Side-chain replacements in a minibinder against an endolysin

The target was an endolysin, with this sequence: MRLSEKGKNHIKSFEGLELRVYPDPATGGEPYTAGYGHTGGDVKPGMKVTQAMADAWFDKDIERFESGVSKLLTAPTTQNQFDAMVSLAYNIGLGNFKSSTLLRKHNEKCYSCAASQFPVWNRAAGKVMNGLTRRRNAERAMYLGQ

The starting design was a 72-residue minibinder: MSLYEKLMKELVEIAKKVDFEKLKELQKKYKLSDEVIKEVIDVIMNSGATPKGIQRMLFDIAVREAKKIEAQ

Co-folded model of the target and the binder:
Amino acid sequence: MRLSEKGKNHIKSFEGLELRVYPDPATGGEPYTAGYGHTGGDVKPGMKVTQAMADAWFDKDIERFESGVSKLLTAPTTQNQFDAMVSLAYNIGLGNFKSSTLLRKHNEKCYSCAASQFPVWNRAAGKVMNGLTRRRNAERAMYLGQ
Amino acid sequence: MSLYEKLMKELVEIAKKVDFEKLKELQKKYKLSDEVIKEVIDVIMNSGATPKGIQRMLFDIAVREAKKIEAQ
């Protein structure tokens, strides 16, 4: 399965867009970043980055999460459910998603159980983040087709 | 490292640890306004972005504030 445009726009709305090339904070140089967080050797200082380039990079970068989530699904899955789970995996990582209660409940076809698991992923550095709570609630609503 | 690179690195470290005590120390070091501190806290607490998305937002702040400091 692939993300719908609704699913892509959801992720993009939280990550934001940067058309200026900026350096890695740890190195002060390479690897460079632009777009919706696209990092790699194809990003160079002084490069003109357009909206179309940012979108193409996002589509390519998200393929790993689309494929990674798809491989883990063993239950009938709607487009809205897929979009929400890819969005979660993008934020928490495929490793955390793979081991999640959410994925297990989804594959058991307890979709209401799986939906209730989105809000648990709202912490950074051991602290609840209001923005993550809001994002998880939006993903839960998406999963439920709301 | 340039001024914006130093500021960016410190803000990213603060964001990773959610260390607002170090943010107050940084405020004194660079004489950042209370509005800038509110903006950084908002990015960390309220954006809902991935770590890369937070870095992007902190980059905007770092560039802007470094220019202000350099312009006096």
């Amino acid at each position: 399965m692939r993300l719908s445009e609704k699913g892509k726009n959801h992720i993009k709305s939280f990550e934001g867009l940067e058309l200026r090339v900026y350096p890695d904070p740890a190195t002060g140089g390479e690897p460079y970043t632009a777009g919706y967080g696209h990092t790699g050797g194809d990003v160079k200082p002084g490069m003109k980055v357009t909206q179309a380039m940012a979108d193409a990079w996002f589509d390519k970068d998200i393929e790993r999460f689309e494929s990674g989530v798809s491989k883990l699904l063993t239950a009938p899955t709607t487009q809205n459910q897929f979009d929400a789970m890819v969005s979660l995996a993008y934020n928490i990582g495929l490793g955390n998603f793979k081991s999640s209660t959410l994925l297990r409940k989804h594959n058991e076809k307890c979709y209401s159980c799986a939906a209730s698991q989105f809000p648990v992923w709202n912490r950074a550095a051991g602290k609840v983040m209001n923005g993550l709570t809001r994002r998880r609630n939006a993903e839960r609503a998406m999963y439920l087709g709301q | 490292m340039s001024l914006y690179e130093k500021l960016m690195k410190e803000l990213v470290e603060i964001a990773k640890k959610v260390d607002f005590e170090k943010l107050k120390e940084l405020q004194k070091k660079y004489k950042l306004s209370d509005e800038v501190i509110k903006e950084v806290i908002d990015v960390i607490m309220n954006s809902g972005a991935t770590p890369k998305g937070i870095q992007r937002m902190l980059f905007d702040i770092a560039v802007r504030e470094a220019k202000k400091i350099e312009a006096q």

Nothing here was measured: all structures and effects on binding are computational predictions.

The first candidate, M57K in the binder's fourth helix, left the modelled interaction essentially unchanged. Methionine had only grazed the target's F14 and E15, and lysine grazed the same pair plus G16, while binder R56 stopped packing on G16. A side chain so loosely engaged can probably change character at little cost. The starting sequence remained the working design.

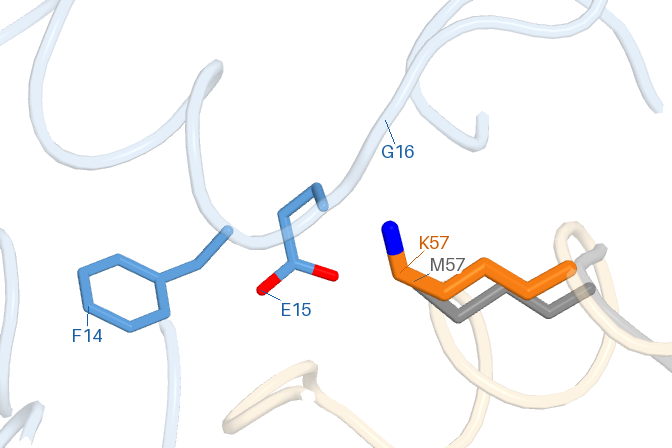
M57K beside the target's F14, E15 and G16, with the old side chain in gray, the new one in orange and target residues in blue. Each close-up shows one of several predicted models, with close polar atoms joined by dashes; the text follows the consensus of the predictions, so the two can differ.

With T50V, in the binder's loop between helices 3 and 4, the modelled interaction became much weaker. Threonine had packed against the target's E15, Y90 and N91 and hydrogen-bonded to E15 through both backbone and side chain. Valine has nearly the same shape, with a methyl in place of the hydroxyl. It kept the packing and the backbone bond but lost the side-chain bond, and contacts from binder S47 and R56 also disappeared. The hydroxyl thus seemed to anchor this region.

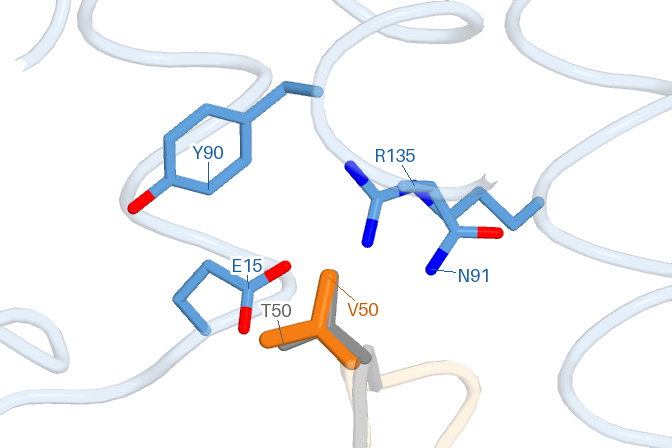
T50V with the target's E15, Y90, N91 and R135.

Next door, A49V was predicted to bind far worse. Alanine had lain lightly against the target's F14, E15, N91, L132 and R135. Valine packed on F14, but the backbone hydrogen bonds from binder S47 and T50 vanished, as did R56's packing on target L17. I read this as crowding: light contact with many neighbours can mean that only a small residue fits.

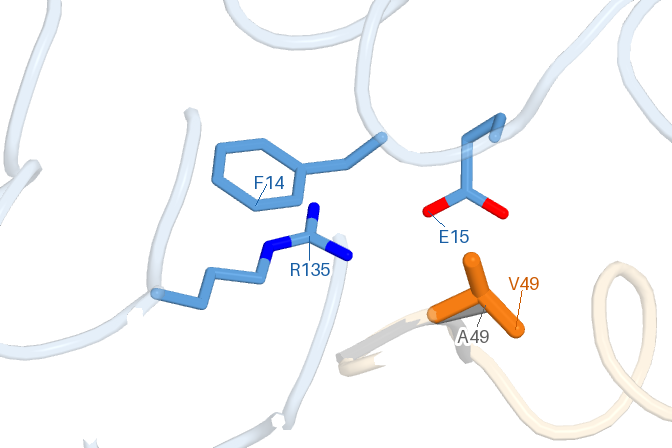
A49V with the target's F14, E15 and R135.

The pair A49E/R56Y was far inferior by the score. No reliable bound arrangement emerged, so there were no new contacts to interpret. The candidate put a larger, charged side chain at the binder's position 49 and removed a helix 4 arginine that had bonded to the backbone of target E15 and packed along G16, L17, E18 and Y22. Either replacement could have contributed.

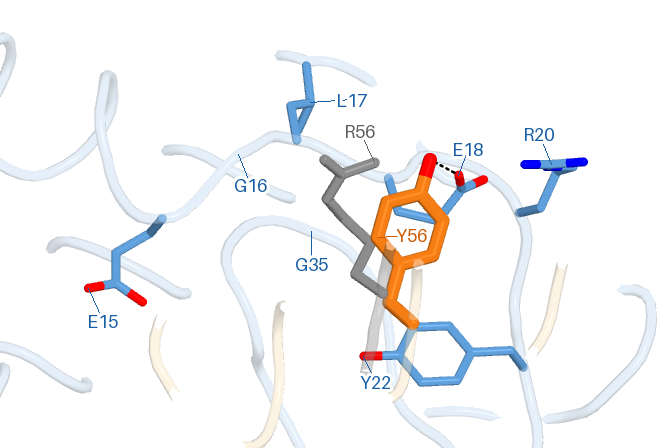
R56Y, one of the two replacements, with the target's E15, G16, L17, E18, R20, Y22 and G35.

I44Y/K52R gave a weaker modelled interaction. Position 44, in the binder's third helix, barely reached the target's M129 with either side chain. In helix 4, lysine had hydrogen-bonded to target T39 and the backbone of G37; arginine packed on both but bonded only to T39. Binder V18 also lost its backbone bond to target K127. The lost bonds may have mattered, but the two replacements could not be judged separately.

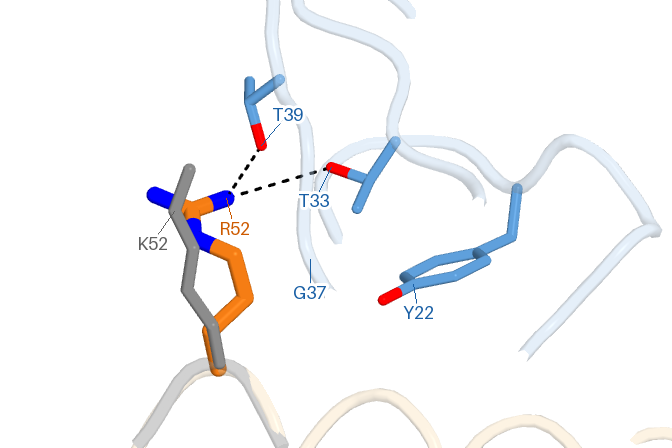
K52R with the target's Y22, T33, G37 and T39.

N46D, at the end of the binder's third helix, was expected to hurt. Aspartate kept the backbone bond to the target's R134 and added a salt bridge with it, but gave up asparagine's hydrogen bond to N130. Binder S47 lost its own backbone bond to R134. An attractive charge pair apparently did not repay the disturbance to the surrounding network.

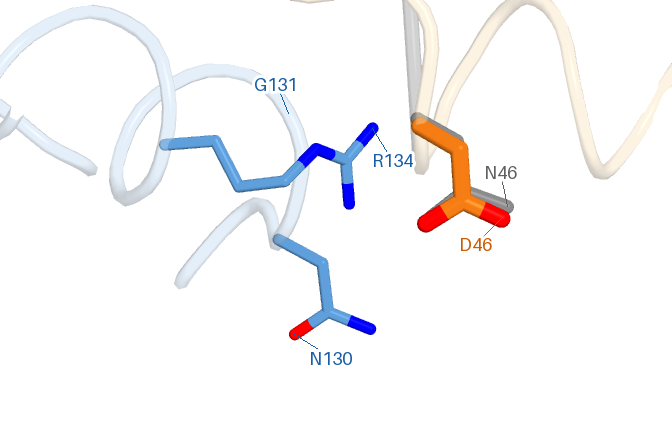
N46D with the target's N130, G131 and R134.

For K52N/D60Q, both in helix 4, predicted binding stayed about level. Asparagine kept the bond to the target's G37 backbone and lost the one to T39. At binder position 60, aspartate had formed a salt bridge with target R20 while sitting near the like charge of E18. Neutral glutamine gave up both the attraction and the repulsion, and hydrogen-bonded to E18. Gains and losses may have cancelled, and the working design stayed as it was.

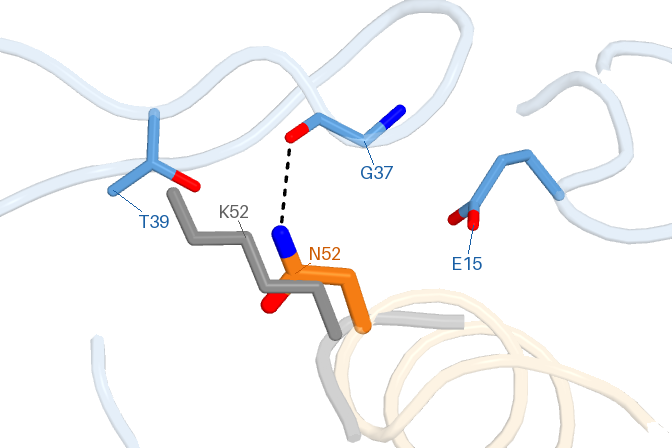
K52N with the target's E15, G37 and T39.

On its own, R56Y was inferior by the score. Tyrosine preserved the packing on the target's G16, L17, E18 and Y22, but exchanged arginine's bond to the E15 backbone for one to the L17 backbone. Binder S47 again let go of target R134. Arginine's flexible reach and positive charge probably suited this glutamate-bearing stretch better. The loss was smaller than with A49E/R56Y, suggesting that A49E had added harm of its own.

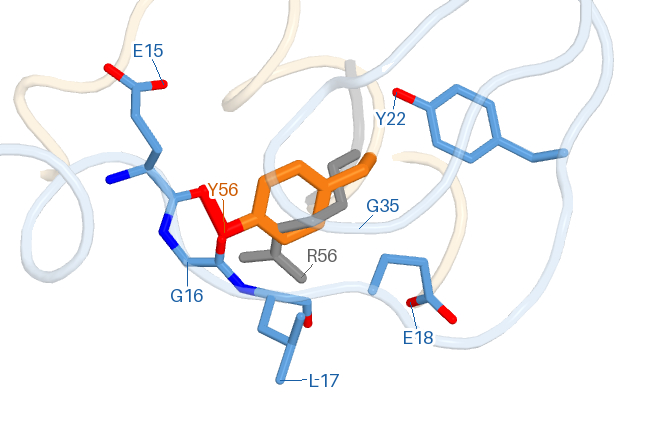
R56Y with the target's E15, G16, L17, E18, Y22 and G35.

V18N/A49W was predicted to bind much worse, and the model could not place the binder with confidence. V18, in a binder loop, had packed on the target's A125, K127 and M129, a contact that polar asparagine might serve poorly. Tryptophan was also far bulkier than the valine already tried at binder position 49. Crowding there was plausible, though this pair could not establish it.

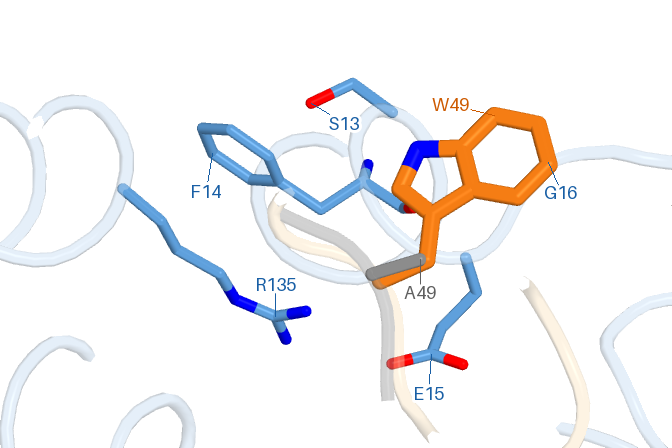
A49W with the target's S13, F14, E15, G16 and R135.

The modelled interaction also weakened sharply with V18G/F59L. Glycine retained the backbone bond to the target's K127, but had no side chain to pack on A125, K127 and M129. In helix 4, phenylalanine had covered target E18, R20 and Y22, whereas leucine missed R20. Binder K9 gained packing on target P25. Thinner packing at two separate patches was a likely cause, with each replacement's share unknown.

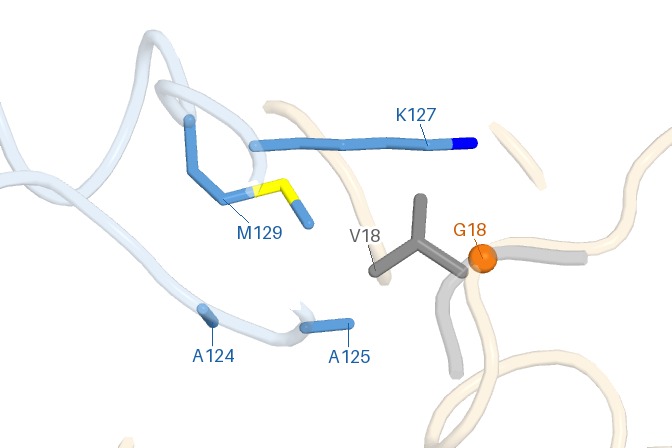
V18G with the target's A124, A125, K127 and M129.

E5Q/I44V was superior by the score and became the working design. In the binder's first helix, glutamate had hardly touched the target's P23 and G28. Glutamine packed on P23 and hydrogen-bonded to the G28 backbone; its amide can donate a hydrogen bond, which a charged carboxylate cannot. Valine at 44 remained at the fringe of target M129. Elsewhere, binder K9 packed on target P25, Q55 packed on Y22, and G53 made a backbone bond to E15. The contacts pointed toward Q5, but neither replacement was tested alone.

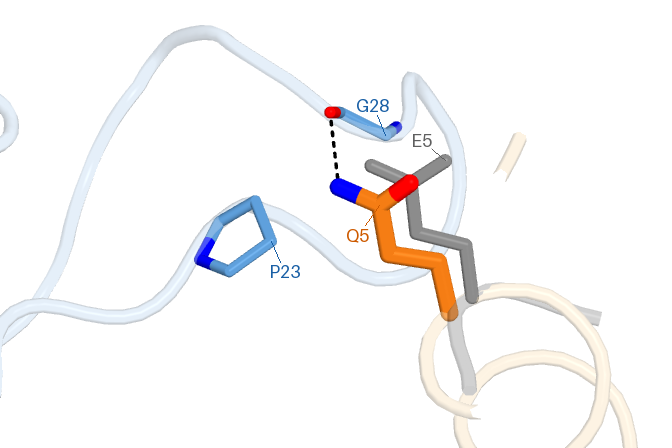
E5Q with the target's P23 and G28.

Against this new working design, S47V/K52I was expected to hurt badly. Serine, in the binder's loop, had made a backbone bond to the target's R134, whereas valine merely brushed G131. Isoleucine packed on target G37 but could not replace lysine's hydrogen bond to T39. Binder R56 shifted its packing from target L17 to Y22, and Q5 and G53 each lost a contact. Two branched, nonpolar side chains seemed a poor match for these hydrogen-bonding sites.

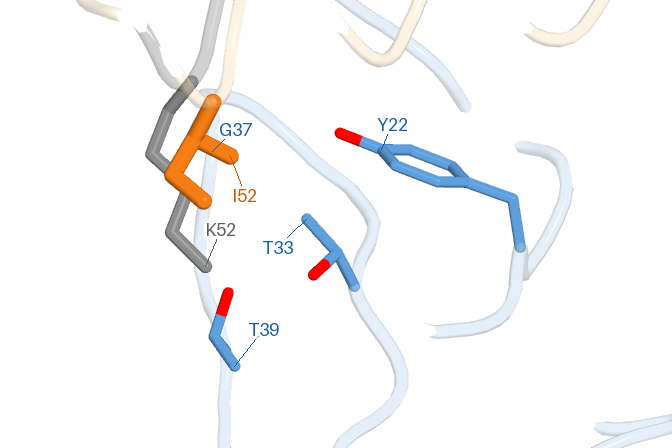
K52I with the target's Y22, T33, G37 and T39.

S47A/V63A was predicted to bind worse. Alanine at 47 also lost the backbone bond to the target's R134, hinting that serine helped set the loop's shape. Binder position 63, in helix 4, went from slight contact with target R20 to nothing steady. Although binder A49 and R56 gained packing, Q5, M8 and K9 lost some along the target's Y22, P23 and P25. The local contacts did not explain those distant losses.

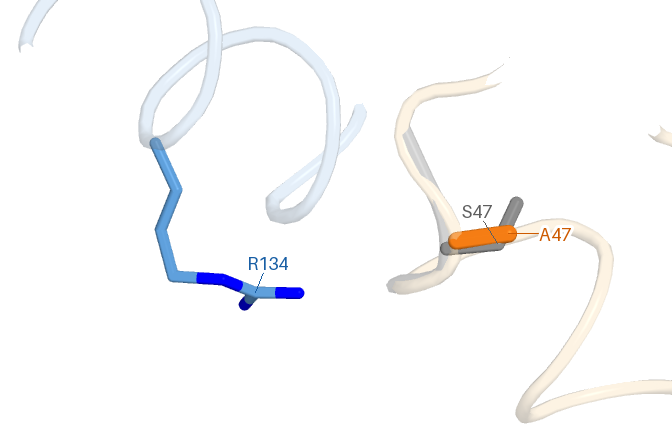
S47A with the target's R134.

With A49D/R56I, the candidate was far inferior by the score and had no dependable docked structure. Aspartate would have brought negative charge close to the target's E15, and isoleucine could not supply arginine's side-chain bond to the backbone of that residue. These were only inferences, but every candidate that enlarged binder A49 had fared much worse.

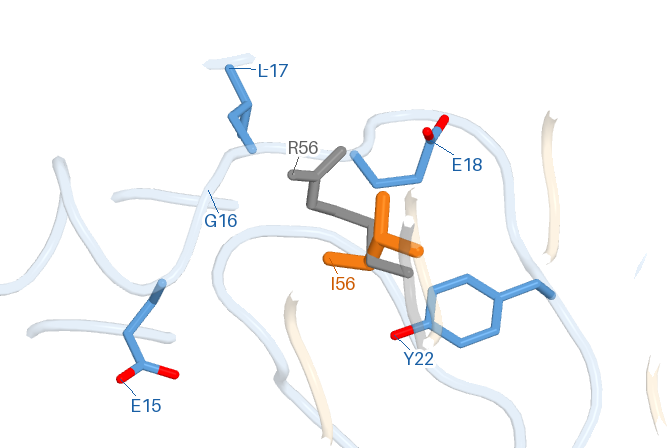
R56I with the target's E15, G16, L17, E18 and Y22.

K9M/N46D weakened the modelled interaction. Methionine in helix 1 packed on the target's P25 as lysine had. This time aspartate kept the bonds to target N130 and R134 and formed no salt bridge, while binder Q55 lost its packing on Y22. These contacts explained little. N46D had scored worse alone too, so it was a suspect, but loss of the N130 bond could not account for both results.

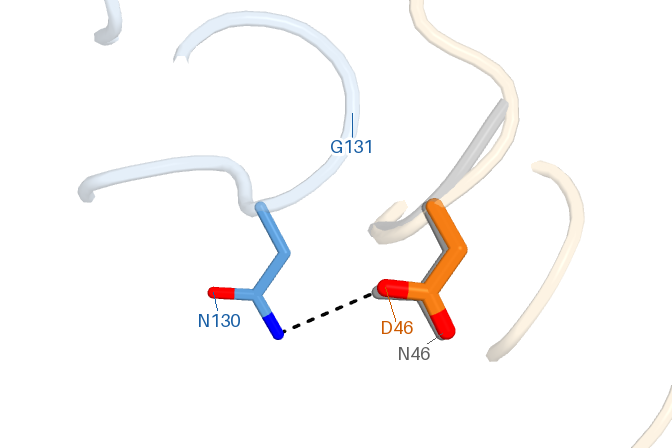
N46D with the target's N130 and G131.

Q55E, in helix 4, was predicted to bind better and was carried forward into the working design. Glutamate kept glutamine's packing on the target's Y22 and P25 and added a hydrogen bond to Y22. A carboxylate is a good acceptor for a tyrosine hydroxyl, and the near-identical size probably preserved the fit. Binder D60 also no longer sat close to the like charge of target E18.

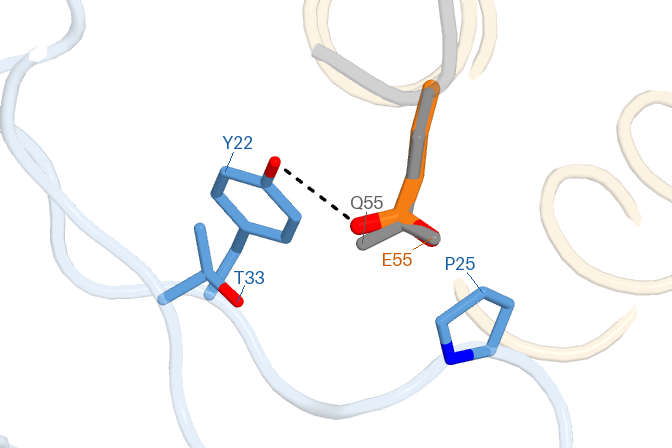
Q55E with the target's Y22, P25 and T33.

E55F/F59I made the modelled interaction far weaker. Phenylalanine at 55 held no steady contact, forfeiting the bond to the target's Y22 and the packing on Y22 and P25. Isoleucine at 59 kept Y22 but lost target E18 and R20. Binder V18 and R56 gained some packing, but Q5 and M8 lost theirs, and D60 was again near target E18. Together, the replacements seemed to loosen the whole patch around Y22.

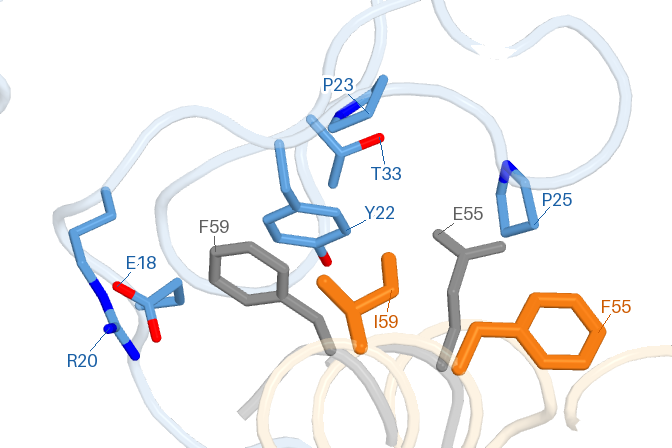
E55F/F59I with the target's E18, R20, Y22, P23, P25 and T33.

The best design overall carried E5Q/I44V/Q55E. It was superior to the start by the score, and its interface was predicted with confidence.

Its sequence was: MSLYQKLMKELVEIAKKVDFEKLKELQKKYKLSDEVIKEVIDVVMNSGATPKGIERMLFDIAVREAKKIEAQ

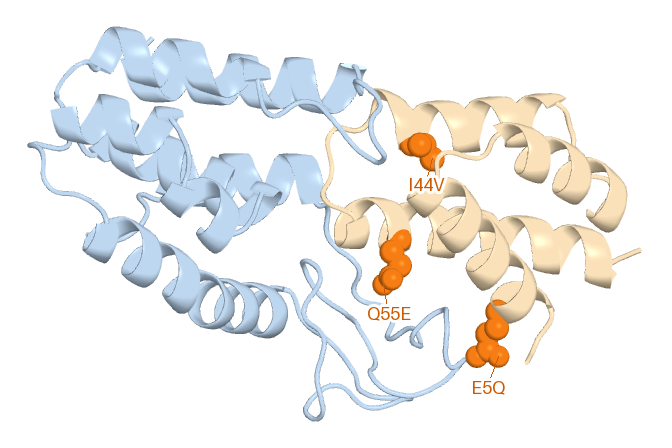
The final complex, with the target in pale blue, the binder in pale orange and the side chains that differ from the start as orange spheres.

So what did this target want? The predictions favored a closely fitting binder loop, with a small alanine at 49 and threonine at 50 offering its hydroxyl to target E15. Binder M45 through G48 met the target's N130, G131, R134 and R135 largely through backbone bonds, with neutral asparagine preferred at 46 and, on paired evidence, serine at 47.

In helix 4, the predictions favored glutamate at 55 to bond with target Y22, and arginine at 56 to reach the E15 backbone. Paired replacements suggested keeping a polar side chain at 52, a broad aromatic ring at 59 and a nonpolar valine at loop position 18. Along helix 1, M8, K9 and V12 packed on target P25, and Q5 reached the G28 backbone. Position 57 tolerated lysine, and 52 and 60 tolerated a joint change to amides.

The changes to avoid, by these predictions, were bulk at binder position 49, loss of the hydroxyl at 50, negative charge at 46, and trading established hydrogen bonds or broad packing for a smaller contact. The modelled gains came from conservative replacements that added hydrogen bonds while leaving the central loop intact.